Engineer: The target is a T9SS type A sorting domain-containing protein, possibly just one domain of it, and the binder is a 74-residue minibinder.

The target sequence is MPDIGADETDIISGIEPVSTTTIPNDYNLYQNYPNPFNPSTTIEFALPAPGFVTLSIFNILGEKVATLVSENLVAGNYKYHWNAKGMTSGVYLYKLEAGNNILVRKMILLR

The starting binder is SIIEEYAEALDRLMKIVGDWFVENSGSSFRLEKESDDGQYIFKIKGDGEAKRFFDAAMDLLFSRMRKIEKEEEQ

Co-folded model of the target and the binder:
Amino acid sequence: MPDIGADETDIISGIEPVSTTTIPNDYNLYQNYPNPFNPSTTIEFALPAPGFVTLSIFNILGEKVATLVSENLVAGNYKYHWNAKGMTSGVYLYKLEAGNNILVRKMILLR
Amino acid sequence: SIIEEYAEALDRLMKIVGDWFVENSGSSFRLEKESDDGQYIFKIKGDGEAKRFFDAAMDLLFSRMRKIEKEEEQ
């Protein structure tokens, strides 16, 4: 006897966001938000290809004060949080290195 | 305030560094400026030469910021 496992698919009606996103066309480093910040901020960046990525934070004297990312990542959009607890108010730089690209922006901590 | 002074000085120095890259890099270079607040984004393509130029440019910038900090101690 044939088995009629009725394959009643209630269609999963989710639109696949894959076709509307998400692989960036180029490397981008976005302005942190909030800016100025106290004491936490979000840094976003975009990778069009996989590779080893670093995201580092420097004070204006050139001292590295944090490393938020140091690993291989796939292409995509990323958000990282930084909590500057214990850091002094001032201007900081954040640097993205990825795929032979270097992008730098400034941010302002106002405690 | 002193923080605003440092931020303005950094913006000026980043423009100088960007102009220097245009003059001195044989690699692809694109300086992107975010128009809302006049910030500069260094976006540098290239291998070791581009990184070497970037490191030299950042050394110049930090040296200049240290000088500005000393002037503010008066």
């Amino acid at each position: 006897m044939p088995d009629i496992g009725a394959d009643e698919t209630d269609i999963i009606s989710g639109i696949e966001p894959v076709s509307t996103t998400t692989i960036p066309n180029d490397y981008n480093l976005y302005q942190n938000y909030p800016n100025p910040f106290n004491p936490s901020t979000t840094i976003e960046f975009a990778l069009p290809a996989p590779g080893f990525v670093t995201l580092s934070i420097f004070n204006i004297l050139g001292e590295k004060v944090a490393t938020l990312v140091s690993e291989n990542l796939v292409a995509g959009n990323y958000k990282y949080h930084w909590n500057a607890k214990g850091m002094t108010s001032g201007v900081y730089l954040y640097k993205l290195e990825a795929g032979n690209n270097i992008l730098v922006r400034k941010m302002i901590l106002l405690r | 305030s002193i923080i605003e002074e440092y931020a303005e000085a950094l913006d000026r120095l980043m423009k100088i560094v960007g102009d220097w890259f245009v003059e001195n890099s044989g690699s692809s270079f694109r300086l992107e400026k975010e128009s809302d607040d006049g910030q500069y984004i260094f976006k540098i393509k290239g291998d070791g030469e581009a990184k070497r130029f970037f490191d030299a440019a950042m050394d110049l910038l930090f040296s200049r910021m240290r000088k500005i900090e000393k002037e503010e101690e008066q």

What is the site like?

Analyst: It includes an exposed strand running through the target's I102, V104, R105 and K106, which the binder's second strand lies alongside. The binder's two helices cover a neighboring hydrophobic surface around the target's I60, L61 and L93. All the structures and outcomes here come from computational prediction, not measurement.

Engineer: The first step is I to V at position 41. In the binder's second strand, I41 rests against the target's R105. What happens?

Analyst: Predicted binding is stronger, and this becomes the running best. V41 still touches R105. Valine is smaller and also suits a strand, but the contacts don't explain the gain.

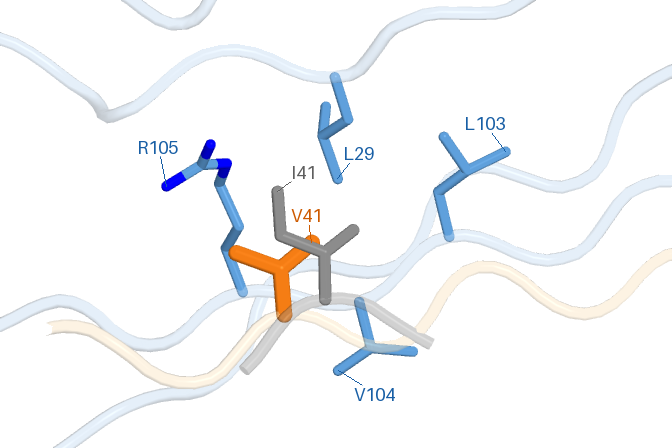
I to V at position 41 near the target's L103, V104 and R105, with the old side chain gray, the new one orange and target residues blue. Only one of the repeated predictions is pictured each time, with dashes for its possible hydrogen bonds; a bond that most other predictions lack is treated as absent in the text.

Engineer: What about M to Q at position 65 with E to Q at position 69? Both are in the second helix, where M65 touches the target's I60 and E69 its L61.

Analyst: The calculation strongly disfavors the pair and finds no reliable bound arrangement. A polar amide probably covers I60 less well than methionine, though either change could be responsible.

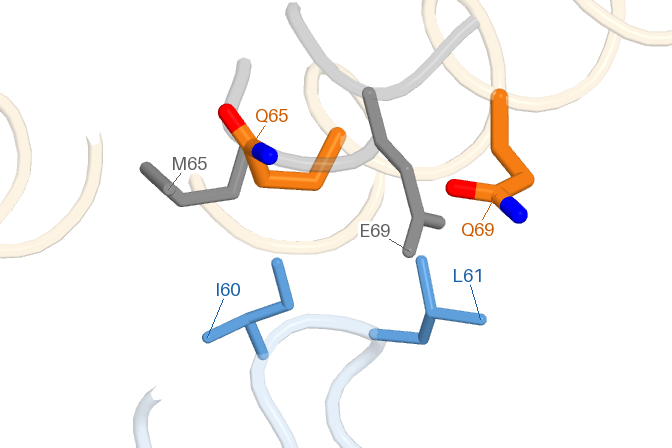
M to Q at position 65 and E to Q at position 69, beside the target's I60 and L61.

Engineer: In the same helix, F62 lies against the target's I60, L61, G62 and L93. How does F to R at position 62 fare?

Analyst: It is predicted to be very damaging, and the binder's placement becomes uncertain. The likely cause is that a flexible, charged side chain replaces a flat ring on a nonpolar patch.

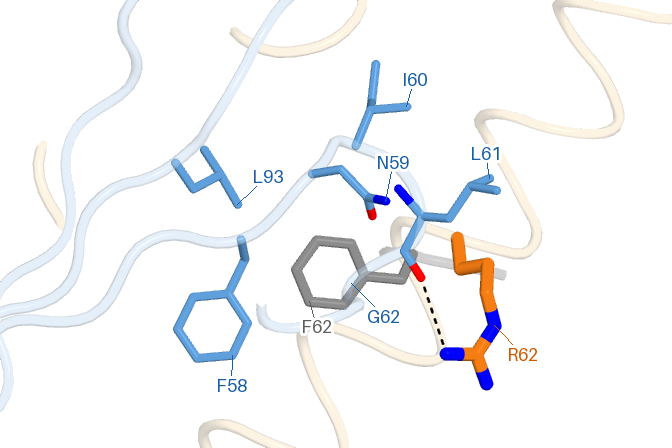
F to R at position 62, among the target's F58, I60, L61, G62 and L93.

Engineer: Now Y to L at position 6, in the first helix. Y6 also touches the target's I60.

Analyst: That is predicted to be tolerated, with no clear gain, so the running best stays. L6 still reaches I60, which suggests this contact doesn't need an aromatic ring.

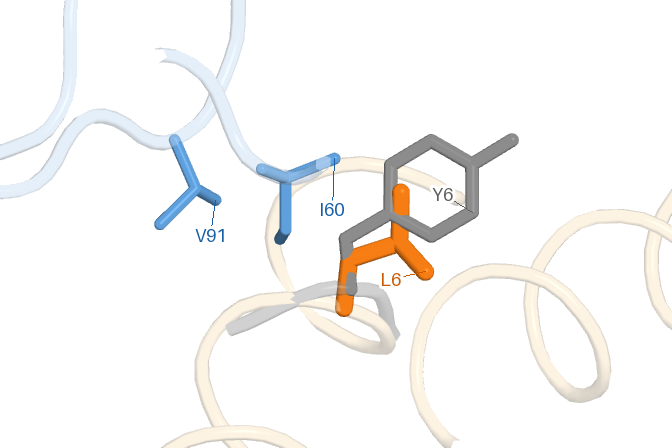
Y to L at position 6, near the target's I60 and V91.

Engineer: The next step combines K to R at position 45 with F to L at position 62. Strand residue K45 forms a salt bridge with the target's D26, and F62 sits on the patch around I60 and L93.

Analyst: By the model, this variant is far less likely to bind, and no dependable pose emerges. Arginine keeps the charge at 45, so I suspect leucine is too small to stand in for the ring. The pairing leaves that unproven.

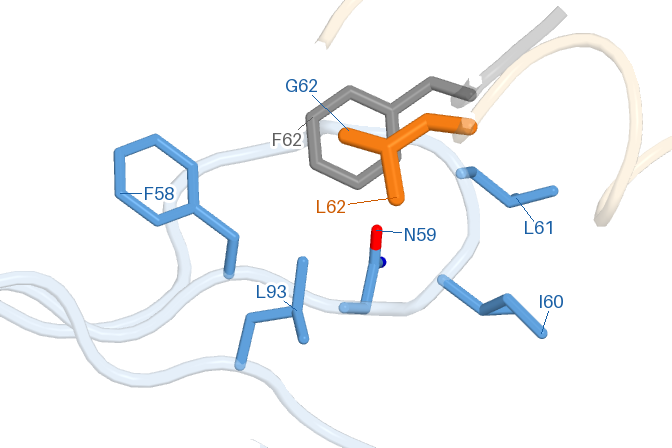
F to L at position 62, with the target's F58, I60, L61, G62 and L93.

Engineer: And G to A at position 46? This loop glycine makes a backbone hydrogen bond with the target's N100.

Analyst: Predicted binding is essentially unchanged, and alanine isn't kept. The backbone bond survives and A46 touches the target's I102. Elsewhere, the binder's E34 replaces its D36 in pairing with the target's R105, while its F54 loses the target's V104. These shifts may offset each other.

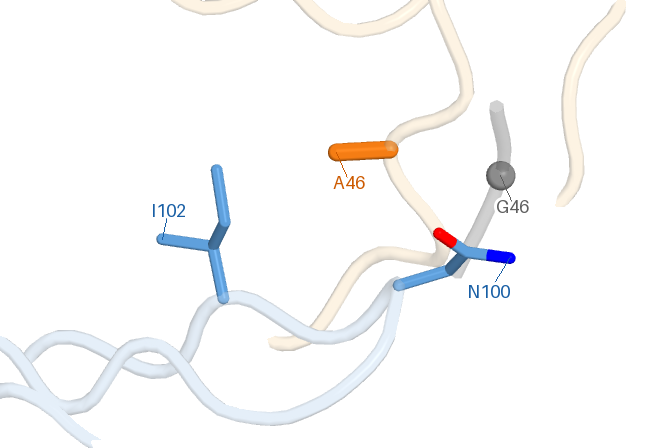
G to A at position 46, beside the target's N100 and I102.

Engineer: Take V to S at position 22 with F to W at position 42. V22, in the first helix, has no lasting target contact. F42 meets the target's V104 through both a backbone hydrogen bond and nonpolar contact.

Analyst: The modelled interaction gets stronger, and both changes carry forward. S22 stays off the interface, and W42 keeps the backbone bond but loses the other contact. The binder's Q39 gains a hydrogen bond to the target's K106, and its E32 no longer sits close to the like-charged target D26. Those indirect effects may help, but neither change can be credited alone.

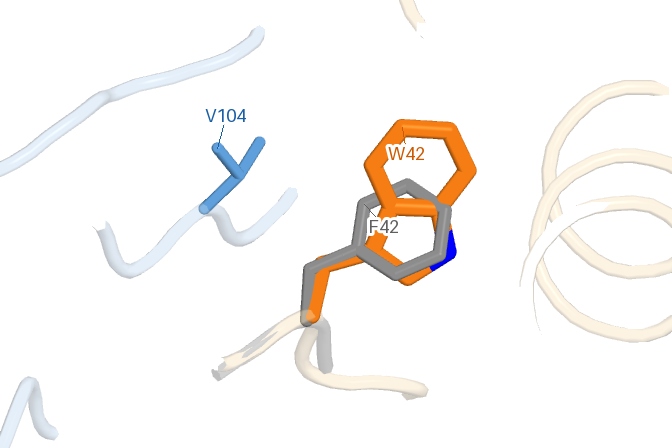
F to W at position 42, next to the target's V104.

Engineer: In the first helix, try A to D at position 7 and D to N at position 11. A7 only grazes the target's V91, K106 and I108, while D11 has a salt bridge with K106.

Analyst: The calculation favors this pair, making it the running best. D7 takes over the salt bridge and touches I108, while N11 remains against K106. The acid may be better placed one helical turn earlier, although the two changes aren't separated.

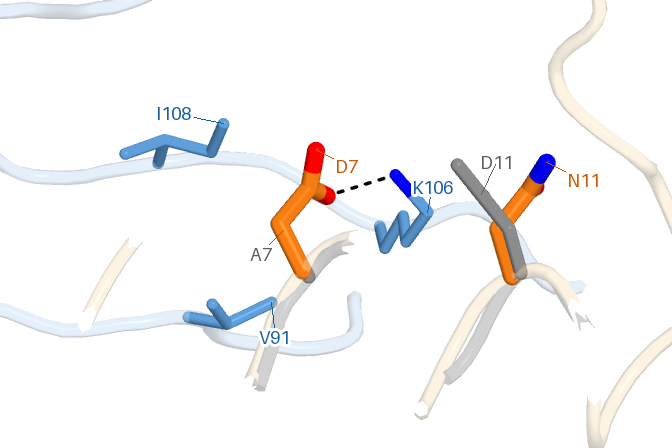
A to D at position 7 and D to N at position 11, near the target's V91, K106 and I108.

Engineer: What does Q to M at position 39 do? From the second strand, Q39 hydrogen-bonds to the target's K106.

Analyst: Predicted binding is much weaker. M39 touches the target's Q31 and K106, but the hydrogen bond is gone, and a salt bridge gained between the binder's K43 and the target's D26 doesn't compensate. This polar spot seems to need a hydrogen-bonding partner.

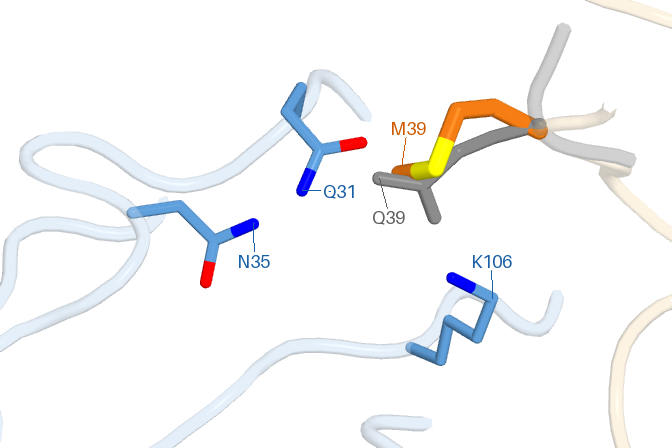
Q to M at position 39, with the target's Q31, N35 and K106.

Engineer: Here is Y to L at position 6 again, with D to E at position 36. Y6 leans on the target's I60, and loop residue D36 now has no consistent target contact.

Analyst: The modelled interaction stays about level, so neither is adopted. L6 just brushes the target's I60 and V91, and E36 finds no regular partner. The tyrosine's contact again looks dispensable.

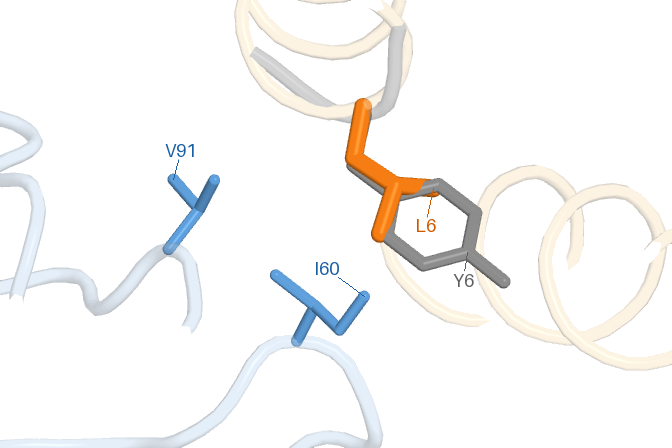
Y to L at position 6, beside the target's I60 and V91.

Engineer: How about L to K at position 10? In the first helix, L10 nestles against the target's V91, L93 and K106.

Analyst: The calculation disfavors it heavily and cannot place the binder with confidence. Lysine would put a charge against nonpolar side chains and close to the positive K106, and both effects probably hurt.

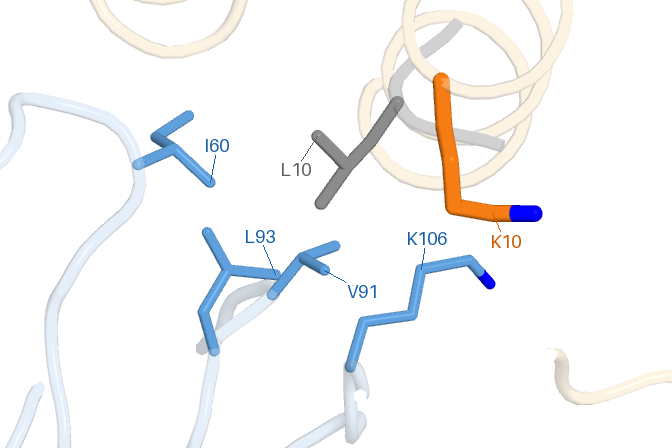
L to K at position 10, laid onto the earlier design's pose, with the target's I60, V91, L93 and K106.

Engineer: This step pairs N to L at position 11 with K to R at position 43. N11 touches the target's K106, and K43, in the second strand, touches its L103.

Analyst: Together they are predicted to be highly damaging. Yet L11 still meets K106, and R43 keeps L103 while hydrogen-bonding to the target's N28 and the backbone of its Y27. The contacts don't account for the loss, and added hydrogen bonds evidently don't guarantee a better prediction.

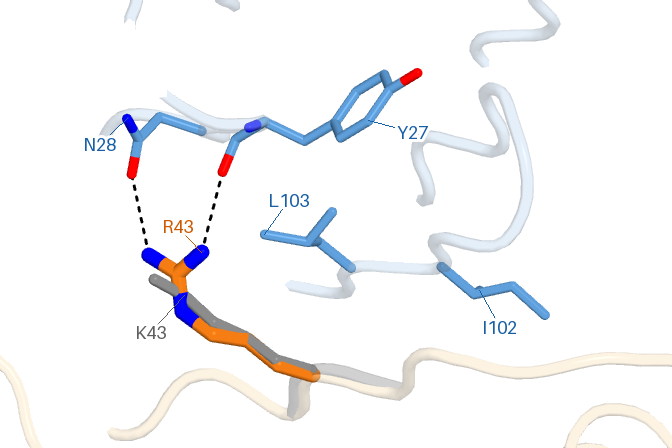
K to R at position 43, near the target's Y27, N28, I102 and L103.

Engineer: Consider D to P at position 7. D7 has the salt bridge with the target's K106 and the contact with I108.

Analyst: The modelled interaction gets weaker, so aspartate stays. P7 touches the target's V91 and I108, and some nonpolar contacts appear elsewhere, but the salt bridge disappears and the binder's I3 loses the target's G90. The missing charge is a plausible cause, and proline may also disturb the helix.

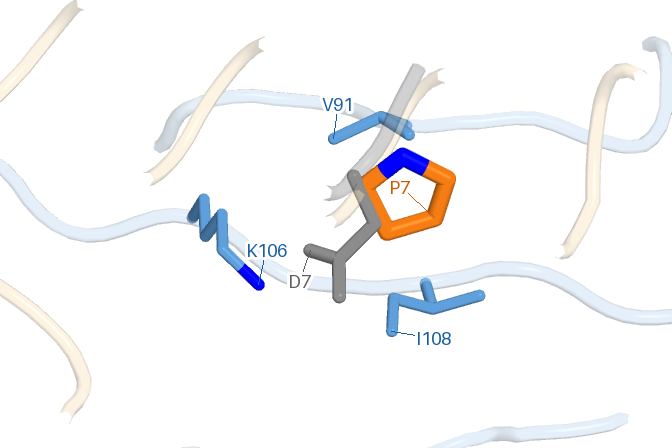
D to P at position 7, among the target's V91, K106 and I108.

Engineer: What of Y to F at position 40? Y40 is in the second strand and has no persistent contact with the target.

Analyst: By the model, the variant is less likely to bind, and it is dropped. F40 makes no regular contact either, so the interface offers no explanation. The hydroxyl might support the binder's own fold.

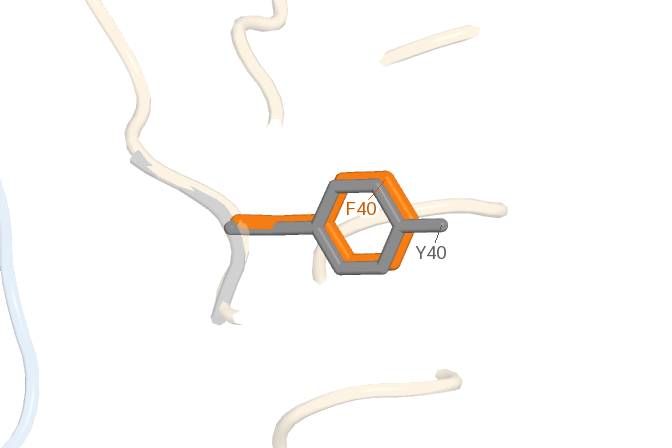
Y to F at position 40, with no target residue close enough to be drawn.

Engineer: In the second helix, take G to D at position 48 with E to R at position 69. G48 has no stable target contact, and E69 now only skims the target's L61.

Analyst: The pair is predicted to be tolerated, and the running best holds. D48 stays clear of the target, while R69 lies against L61. Position 69 apparently accepts either charge, which hints that losing M65 was the larger problem in the earlier double glutamine step.

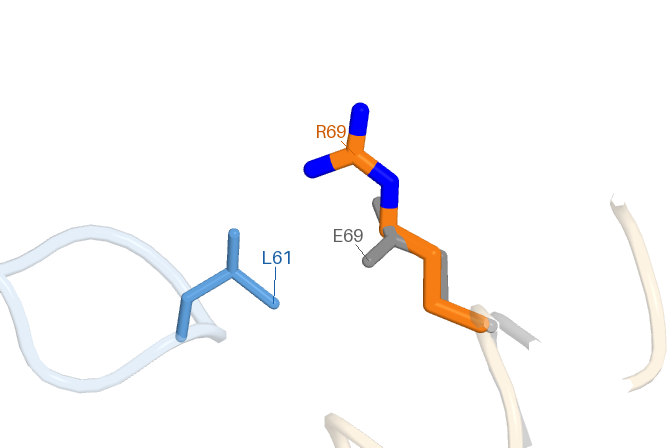
E to R at position 69, beside the target's L61.

Engineer: Now E to R at position 5 with Y to L at position 6, both in the first helix. E5 has no sustained target contact, and Y6 touches the target's I60.

Analyst: This is predicted to be advantageous and becomes the running best. R5 finds no steady partner, L6 lightly touches the target's I60 and V91, and the binder's E69 gains contact with I60. Leucine made little difference before, so arginine or the combination may be responsible, but the contacts don't show how.

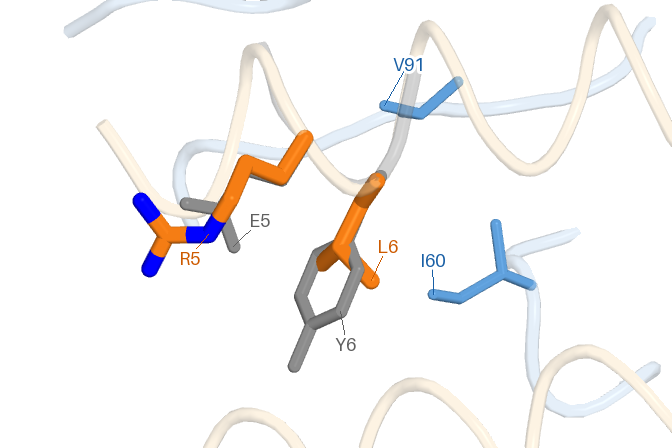
Y to L at position 6 and E to R at position 5, with the target's I60 and V91.

Engineer: Which design is best overall?

Analyst: That one, with a confidently modelled interface and far stronger predicted binding than the start. It carries R5, L6, D7, N11, S22, V41 and W42.

Its sequence is SIIERLDEALNRLMKIVGDWFSENSGSSFRLEKESDDGQYVWKIKGDGEAKRFFDAAMDLLFSRMRKIEKEEEQ

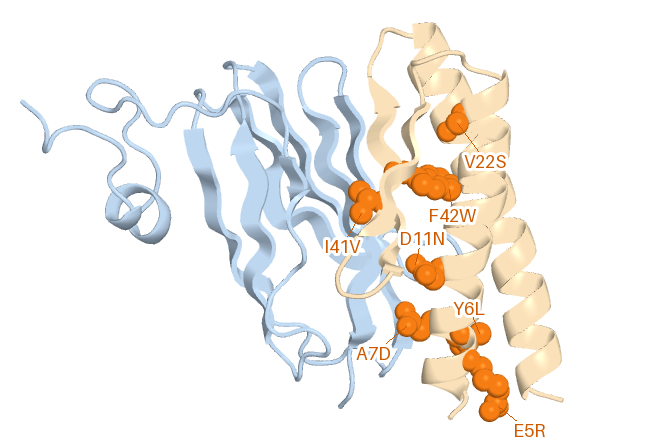
The whole final complex, with the target pale blue, the binder pale orange and side chains that differ from the start as orange spheres.

Engineer: So what does this target want from a binder?

Analyst: The predictions favor backbone pairing from binder positions 42, 44 and 46 to the target's V104, I102 and N100. Over the hydrophobic surface around the target's I60, V91 and L93, they favor phenylalanine at binder position 62, leucine at 10 and probably methionine at 65. Around the target's K106, they favor an acid at 7, a hydrogen-bonding glutamine at 39 and probably a polar residue at 11. Valine at 41 is preferred to isoleucine against the target's R105, while positions 6 and 69 have some latitude.

They argue against a positive charge at 10 or 62, methionine at 39, proline at 7, leucine at 11 combined with arginine at 43, and removing the hydroxyl of the binder's Y40.